The target was the UPF0235 protein VDG1235_2232 from Verrucomicrobiota.

Target sequence: MPSSPTSQHILSVKVLPNASRSEIAGWLEDGSLKIRIQSPPQDGKANKALIAFLAKETGVSKNQISIARGETSRQKLIAFERLSSSQWQRLPRP

Starting nanobody sequence: QVQLVETGGGLVQPGGSLRLSCTASGFTYKYPVMTWYRQAPGKQRELVAVIAGKDNFTNYTDSVRGRFTISRDNTKNMVYLQMNSLKPEDTAVYYCNVPGYSSWGQGTQVTVSS

Predicted structure:
């Protein structure tokens, strides 16, 4: 039986708002991916920009990405739904 | 490189319990996100439980909430999954993983059958 090419994934991120541009800035000691976001620090705006950025980086739709924990915190768990292995691997490795 | 070894699987009756262990090595992170996934034959690998951060934030897929408990000992790089009230639907190979890494261990088979 051919397997589905997609699965759910969880990513820990640390968000740094007010950046000049959105970019992945490497892995932190706590196992989080550090992400600079070109957006004001208000949680709603930074969260929207973060989801848009991750959708672009992985090639998925925004509706496949949600914030599972830390919606009002710079430290967040991000859930990706229906991600292929190749989409997941577009994120940098440590 | 990251290495993951899952143990503790076995054959168990419905309603029984098992405790899975995951030994992880090759990390440079103090409080990594650790996950348990499972894959039944012919199905996608699915998330079961996650533990994250210094405060041990936990979350579970709905089908196991209240029955399974994830825990860890970061001083030993060990992650555990206590599985209670097991059902035939829990039959799968169970894997531990660190998000951001594509390496998987061999997994440990859990079979729930009368």
């Amino acid at each position: 039986m051919p397997s589905s090419p997609t699965s759910q994934h969880i990513l820990s991120v640390k968000v740094l708002p007010n950046a000049s541009r959105s970019e992945i800035a490497g892995w932190l000691e706590d196992g989080s991916l550090k992400i600079r976001i070109q957006s004001p620090p208000q949680d709603g705006k930074a969260n929207k920009a973060l989801i848009a950025f991750l959708a672009k980086e992985t090639g998925v739709s925004k509706n496949q990405i949600s914030i599972a924990r830390g919606e009002t915190s710079r430290q967040k768990l991000i859930a990706f739904e229906r991600l292929s292995s190749s989409q997941w691997q577009r994120l940098p490795r440590p | 490189q990251v290495q993951l070894v899952e143990t503790g699987g076995g054959l168990v009756q419905p309603g029984g319990s098992l405790r899975l262990s995951c030994t992880a090595s090759g990390f440079t992170y103090k409080y990594p996100v650790m996950t348990w996934y499972r894959q039944a034959p012919g199905k996608q690998r699915e998330l079961v439980a996650v533990i994250a951060g210094k405060d041990n934030f936990t979350n579970y897929t709905d089908s196991v909430r209240g029955r399974f408990t994830i825990s860890r000992d970061n001083t030993k790089n060990m992650v555990y999954l206590q599985m209670n009230s097991l059902k035939p639907e829990d039959t799968a190979v169970y894997y531990c993983n660190v998000p951001g890494y594509s390496s998987w261990g061999q997994g440990t088979q859990v079979t729930v059958s009368s």

Nothing here was measured: every structure and every effect on binding was a prediction.

## Trial 1: CDR1 and CDR3

We begin with Y29P in the binder's CDR1 and P99L and Y101E in CDR3, which together reduced predicted binding. Two aromatic rings were lost, and a proline left one loop while another entered the other. Neither the starting design nor this variant could be placed reliably on the target, so contacts offered no explanation.

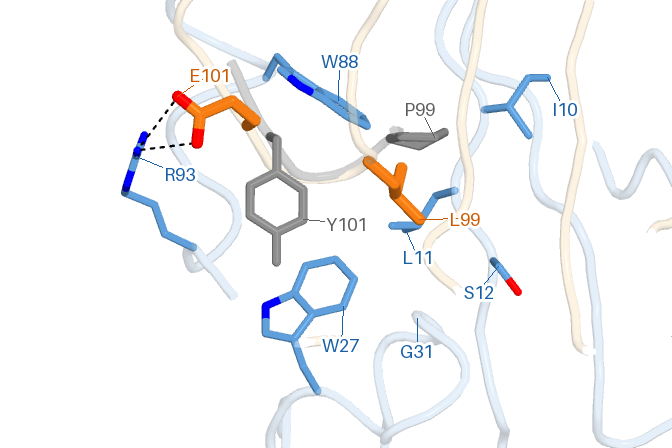
P99L and Y101E near target Ile10, Trp27 and Trp88, with old side chains in gray, new ones in orange and target residues in blue. Dashes in these pictures mark polar contacts in a single prediction; the description keeps to bonds found in a majority of the models.

## Trial 2: Opposite charges

With Y29K in CDR1 and F57D in CDR2, computed binding went down. Both traded an aromatic ring for a charge, perhaps removing useful packing surface, although the binder's placement remained uncertain.

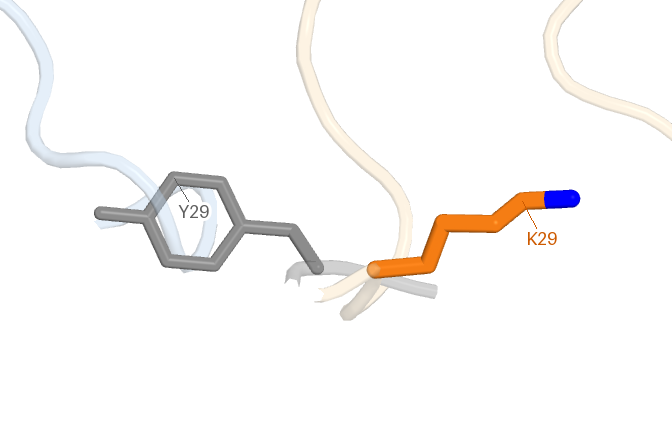
Y29K, with the old binder laid onto the new pose and no target residue near enough to draw.

## Trial 3: Two glutamates and an asparagine

The combination of Y29E, V33N and F57E was disfavored by the calculation. The same two rings became acids and a CDR1 valine turned polar, but there was no dependable pose to show which mattered.

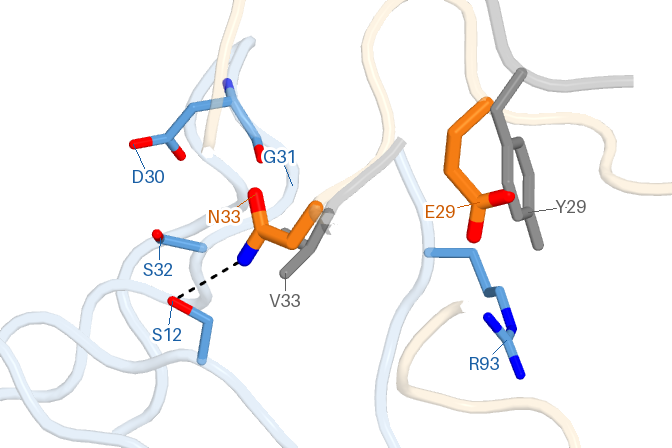
Y29E and V33N near target Ser12, Asp30 and Arg93, with the old binder laid onto the new pose.

## Trial 4: Positions 33 and 57

Pairing V33E with F57L made the modelled interaction weaker. Leucine kept position 57 hydrophobic, while glutamate put a charge in place of a small nonpolar side chain. With the docking unresolved, the cause stayed open.

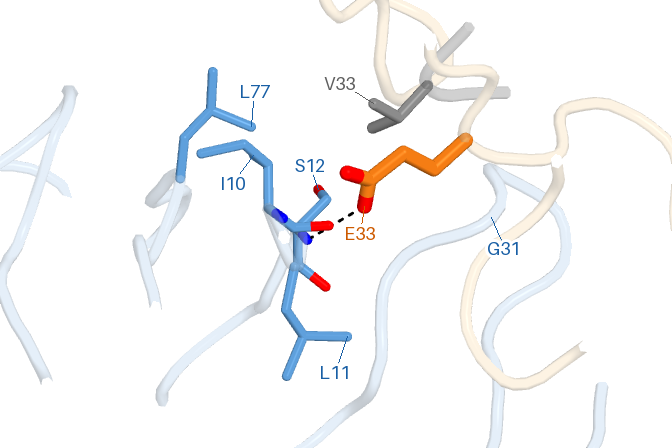
V33E near target Ile10, Ser12 and Leu77.

## Trial 5: Small polar residues in CDR1

Y31N and V33T together lowered computed binding. Asparagine replaced a large ring, and threonine kept valine's branched shape while adding a hydroxyl. No trustworthy contacts were available to interpret.

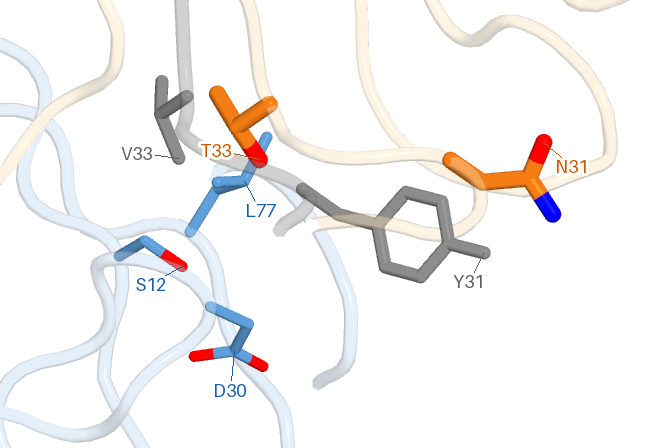
Y31N and V33T beside target Ser12, Asp30 and Leu77.

## Trial 6: Arginine in CDR3

The single substitution Y101R left predicted binding about the same. Exchanging the ring for a long, positive side chain did not settle the binder, and the starting design remained the parent sequence.

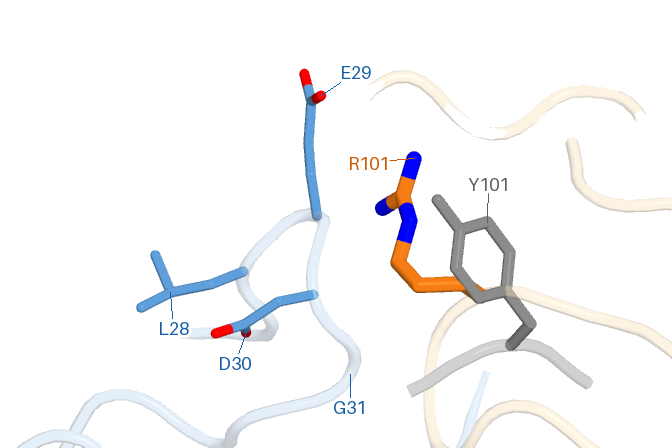
Y101R near target Leu28 through Gly31, with the old binder laid onto the new pose.

## Trial 7: Positions 55 and 102

When D55F in CDR2 was combined with S102K in CDR3, predicted binding was reduced. Both made the binder more positive, but the pose was too uncertain to tie the loss to charge.

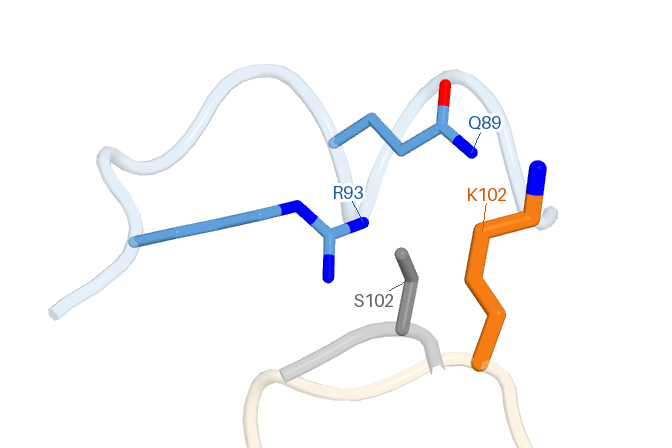
S102K near target Gln89 and Arg93.

## Trial 8: Positions 31 and 99

Y31N came next with P99A, and computed binding was essentially unchanged. The binder still lacked a well-defined placement. Each substitution might have been neutral, or their effects might have cancelled.

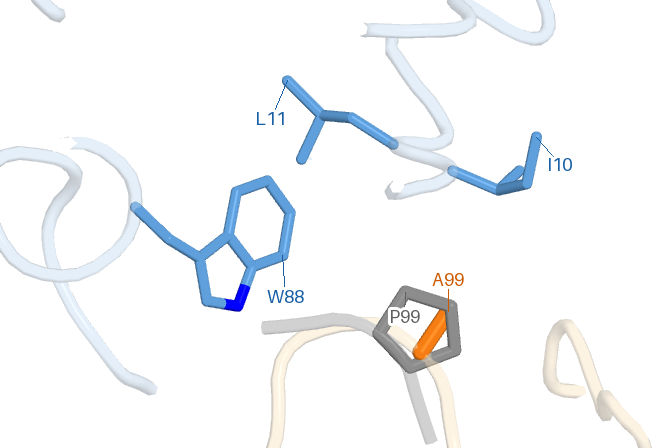
P99A near target Ile10, Leu11 and Trp88.

## Trial 9: Aliphatic side chains

The pair V33A and Y101I was disfavored by the calculation. Both side chains became smaller and were nonpolar, but no reliable contacts accounted for the result. The parent sequence was still the starting design.

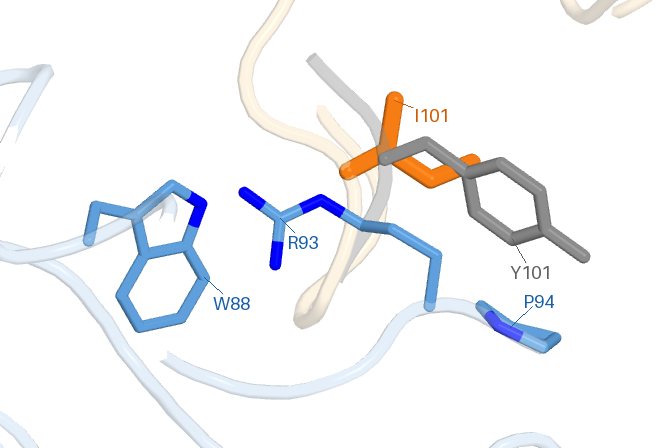
Y101I beside target Trp88, Arg93 and Pro94.

## Trial 10: Glycine at position 99

P99G, alone in CDR3, greatly improved predicted binding and was carried forward. The binder now took a defined position on the target, yet Gly99 itself made no consistent contact.

The benefit was therefore probably indirect. Proline's ring restricts the backbone, and removing it may have let CDR3 adopt a shape that fitted. Leucine and alanine had also removed that ring, but only alongside other substitutions, which could have masked a gain.

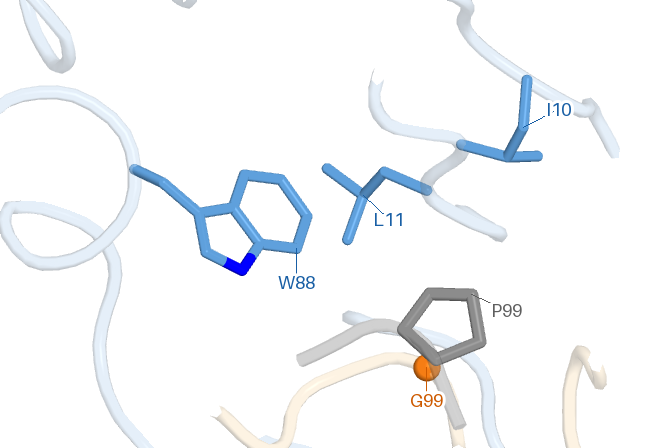
P99G near target Ile10, Leu11 and Trp88.

## Trial 11: Two tyrosines and a serine

With Y29F, Y31G and S102D, the modelled interface improved, and all three entered the parent sequence. In CDR3, Ser102 had only grazed target Gln89 and Arg93. Asp102, whose carboxylate is a good hydrogen-bond acceptor, bonded to Ser85 and Gln89 in a target helix and rested against its Trp88.

In CDR1, Phe29 kept the tyrosine's packing against target Trp27, Gly31 and Pro94, but not Leu28 and Glu29. Binder position 31 gave up a backbone hydrogen bond to target Asp30 and now merely brushed it. Elsewhere, binder Thr35 met target Ile10, while binder Val33 left target Ser12. The aspartate's bonds plausibly helped, but no substitution was tested alone.

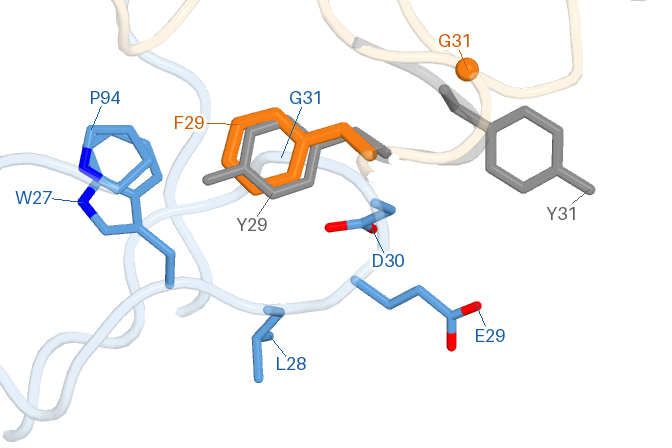
Y29F and Y31G beside target Trp27, Asp30, Gly31 and Pro94.

## Trial 12: Positions 50 and 101

V50Q and Y101L sent computed binding sharply down. In the parent sequence, Val50 of CDR2 lay against target Ile10, and Tyr101 against target Pro94. The variant had no reliable pose. A polar amide may have suited the isoleucine poorly, or leucine may have failed to replace the ring's flat face against proline.

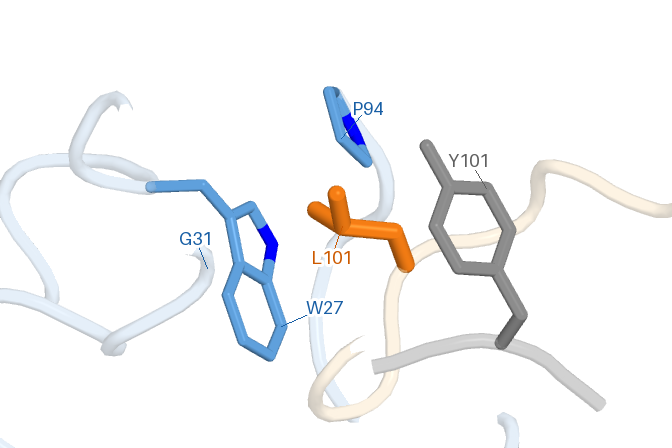
Y101L near target Trp27, Gly31 and Pro94.

## Trial 13: Positions 29, 31 and 102

After F29G, G31D and D102I, the modelled interface deteriorated badly, and the binder's placement became uncertain. Glycine had no ring to offer target Trp27 and Pro94, and isoleucine's side chain could not hydrogen-bond to the target helix. Binder Asp31 may also have been repelled by target Asp30.

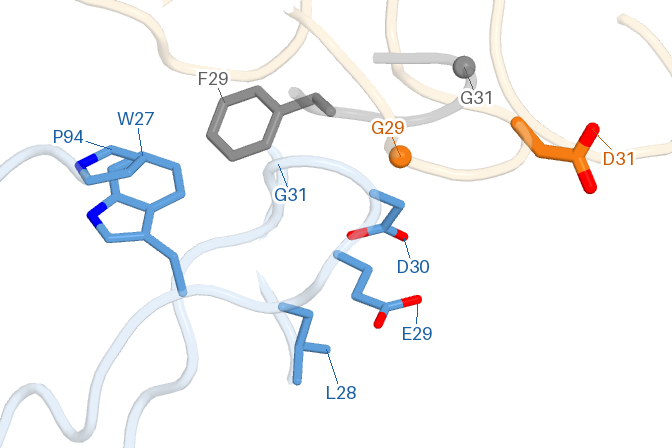
F29G and G31D near target Trp27, Asp30 and Pro94.

## Trial 14: Three substitutions in CDR1

F29Q, K30Y and V33T made the modelled interaction much weaker. Binder Lys30 had leaned on target Glu29 and shared a backbone hydrogen bond with it, while binder Val33 touched target Ile10. The variant could not be docked with confidence. More polar residues at 29 and 33 may have spoiled hydrophobic packing, although the tyrosine's effect could not be separated out.

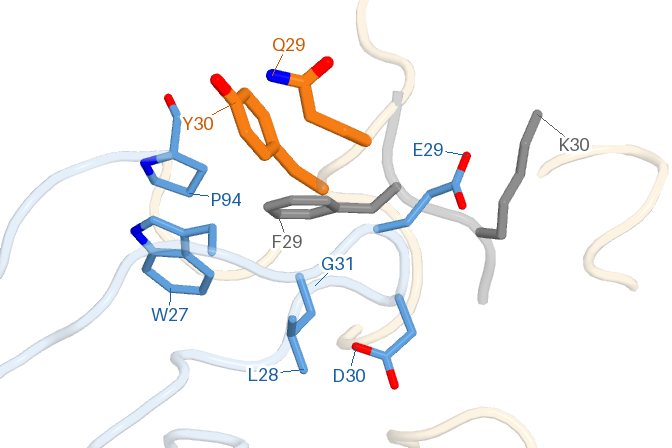
F29Q and K30Y beside target Trp27, Glu29 and Pro94.

## Trial 15: Adjacent glycines in CDR3

With G99S and G100P, computed binding went up, and both joined the parent sequence. Where Gly99 had lacked a lasting contact, Ser99 hydrogen-bonded to the backbone of target Ile10, in a strand. Gly100 had only skimmed target Trp27, Trp88 and Pro94. Pro100 nestled against them, and its backbone formed a hydrogen bond with Trp88. Binder Phe29 also gained contact with target Asp30, while binder Thr35 lost target Ile10.

Proline often packs well against tryptophan, and it may also have steadied the loop, though the two substitutions shared the credit. Notice how much position mattered: the calculation had favored removing a proline just one residue earlier.

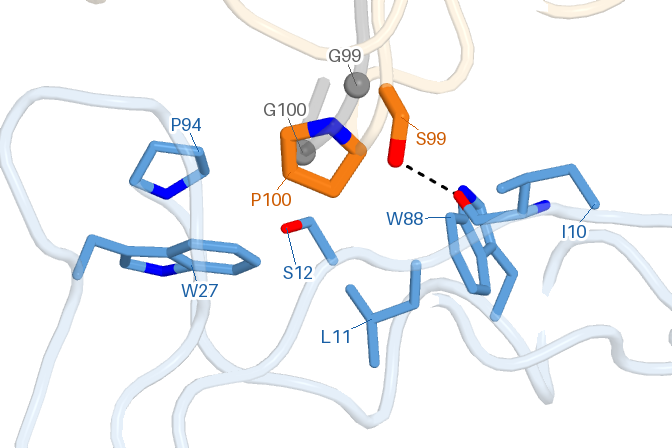
G99S and G100P among target Ile10, Trp27, Trp88 and Pro94.

## Trial 16: Positions 29, 31 and 100

Together, F29D, G31N and P100G were strongly disfavored by the calculation, and no dependable pose remained. Phe29 and Pro100 had both pressed against target Trp27 and Pro94, so losing both rings probably stripped much of the packing from that patch. The effect of asparagine, replacing a glycine that scarcely reached target Asp30, was unclear.

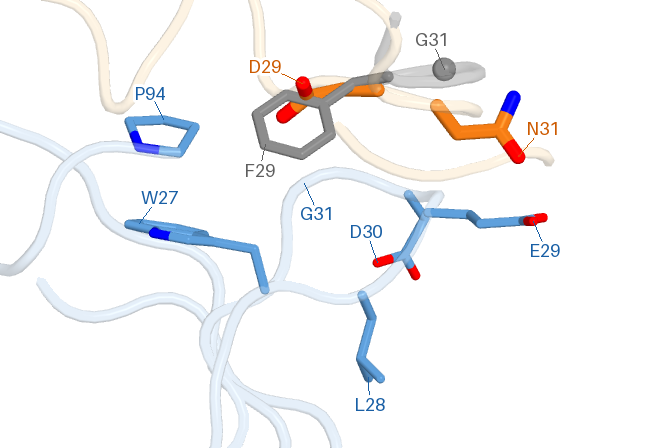
F29D and G31N near target Trp27, Asp30 and Pro94, with the variant laid onto the earlier design's pose.

## Trial 17: Lysine and glutamine

F29K in CDR1 and A52Q in CDR2 reduced predicted binding, so neither was kept. Lys29 hydrogen-bonded to the backbone of target Leu28 and lay against target Glu29 and Gly31, but lost the ring's contacts with Trp27, Asp30 and Pro94. Gln52 kept alanine's contact with target Leu77 and added a hydrogen bond to target Arg69, while binder Val33 lost target Ile10. The new polar bonds apparently did not repay the lost hydrophobic packing.

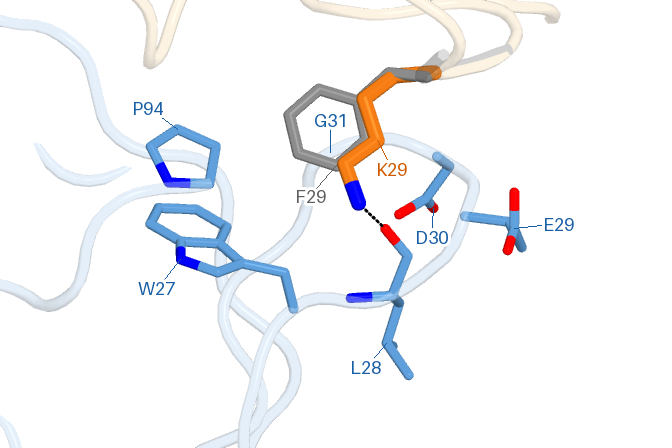
F29K beside target Trp27, Leu28, Glu29, Gly31 and Pro94.

## What the predictions favored

The best design came from trial 15 and was far ahead of the start in predicted binding. Relative to the start, it carried Y29F, Y31G, P99S, G100P and S102D.

Final sequence: QVQLVETGGGLVQPGGSLRLSCTASGFTFKGPVMTWYRQAPGKQRELVAVIAGKDNFTNYTDSVRGRFTISRDNTKNMVYLQMNSLKPEDTAVYYCNVSPYDSWGQGTQVTVSS

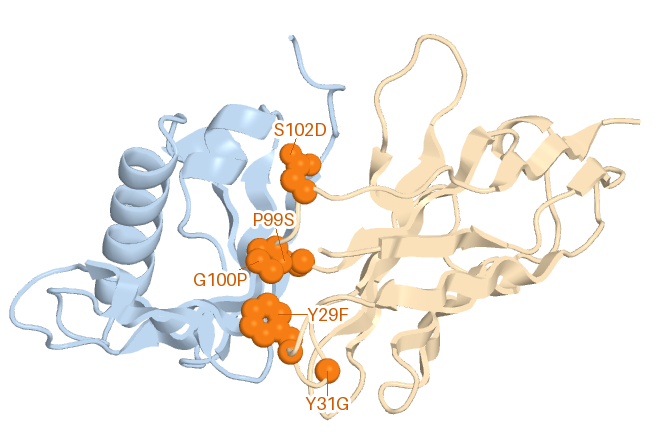
The whole final complex, with the target in pale blue, the binder in pale orange and side chains that differ from the start as orange spheres.

The predictions favored rings against the target's Trp27, Trp88 and Pro94 patch, supplied by binder Phe29, Pro100 and Tyr101. Around it, they favored a small residue at binder position 99, with serine reaching the target backbone, and a hydrogen-bond acceptor at 102 facing target Ser85 and Gln89. Binder Lys30 added a backbone bond to target Glu29.

Other inherited residues completed the modelled interface, though their individual importance was not established. Nonpolar binder Val33 and Leu47 covered target Ile10, binder Ala52 and Phe57 covered target Leu77, and acidic binder Asp55 formed a salt bridge with target Arg69. Framework residues Tyr37, Gln44, Arg45 and Leu47 met the target stretch from Pro5 to Gln8.

The clearest thing to avoid, according to the predictions, was proline at binder position 99. They also disfavored every variant that removed the aromatic ring at 29 or 57, or made 33 or 50 polar, although those substitutions always came with others.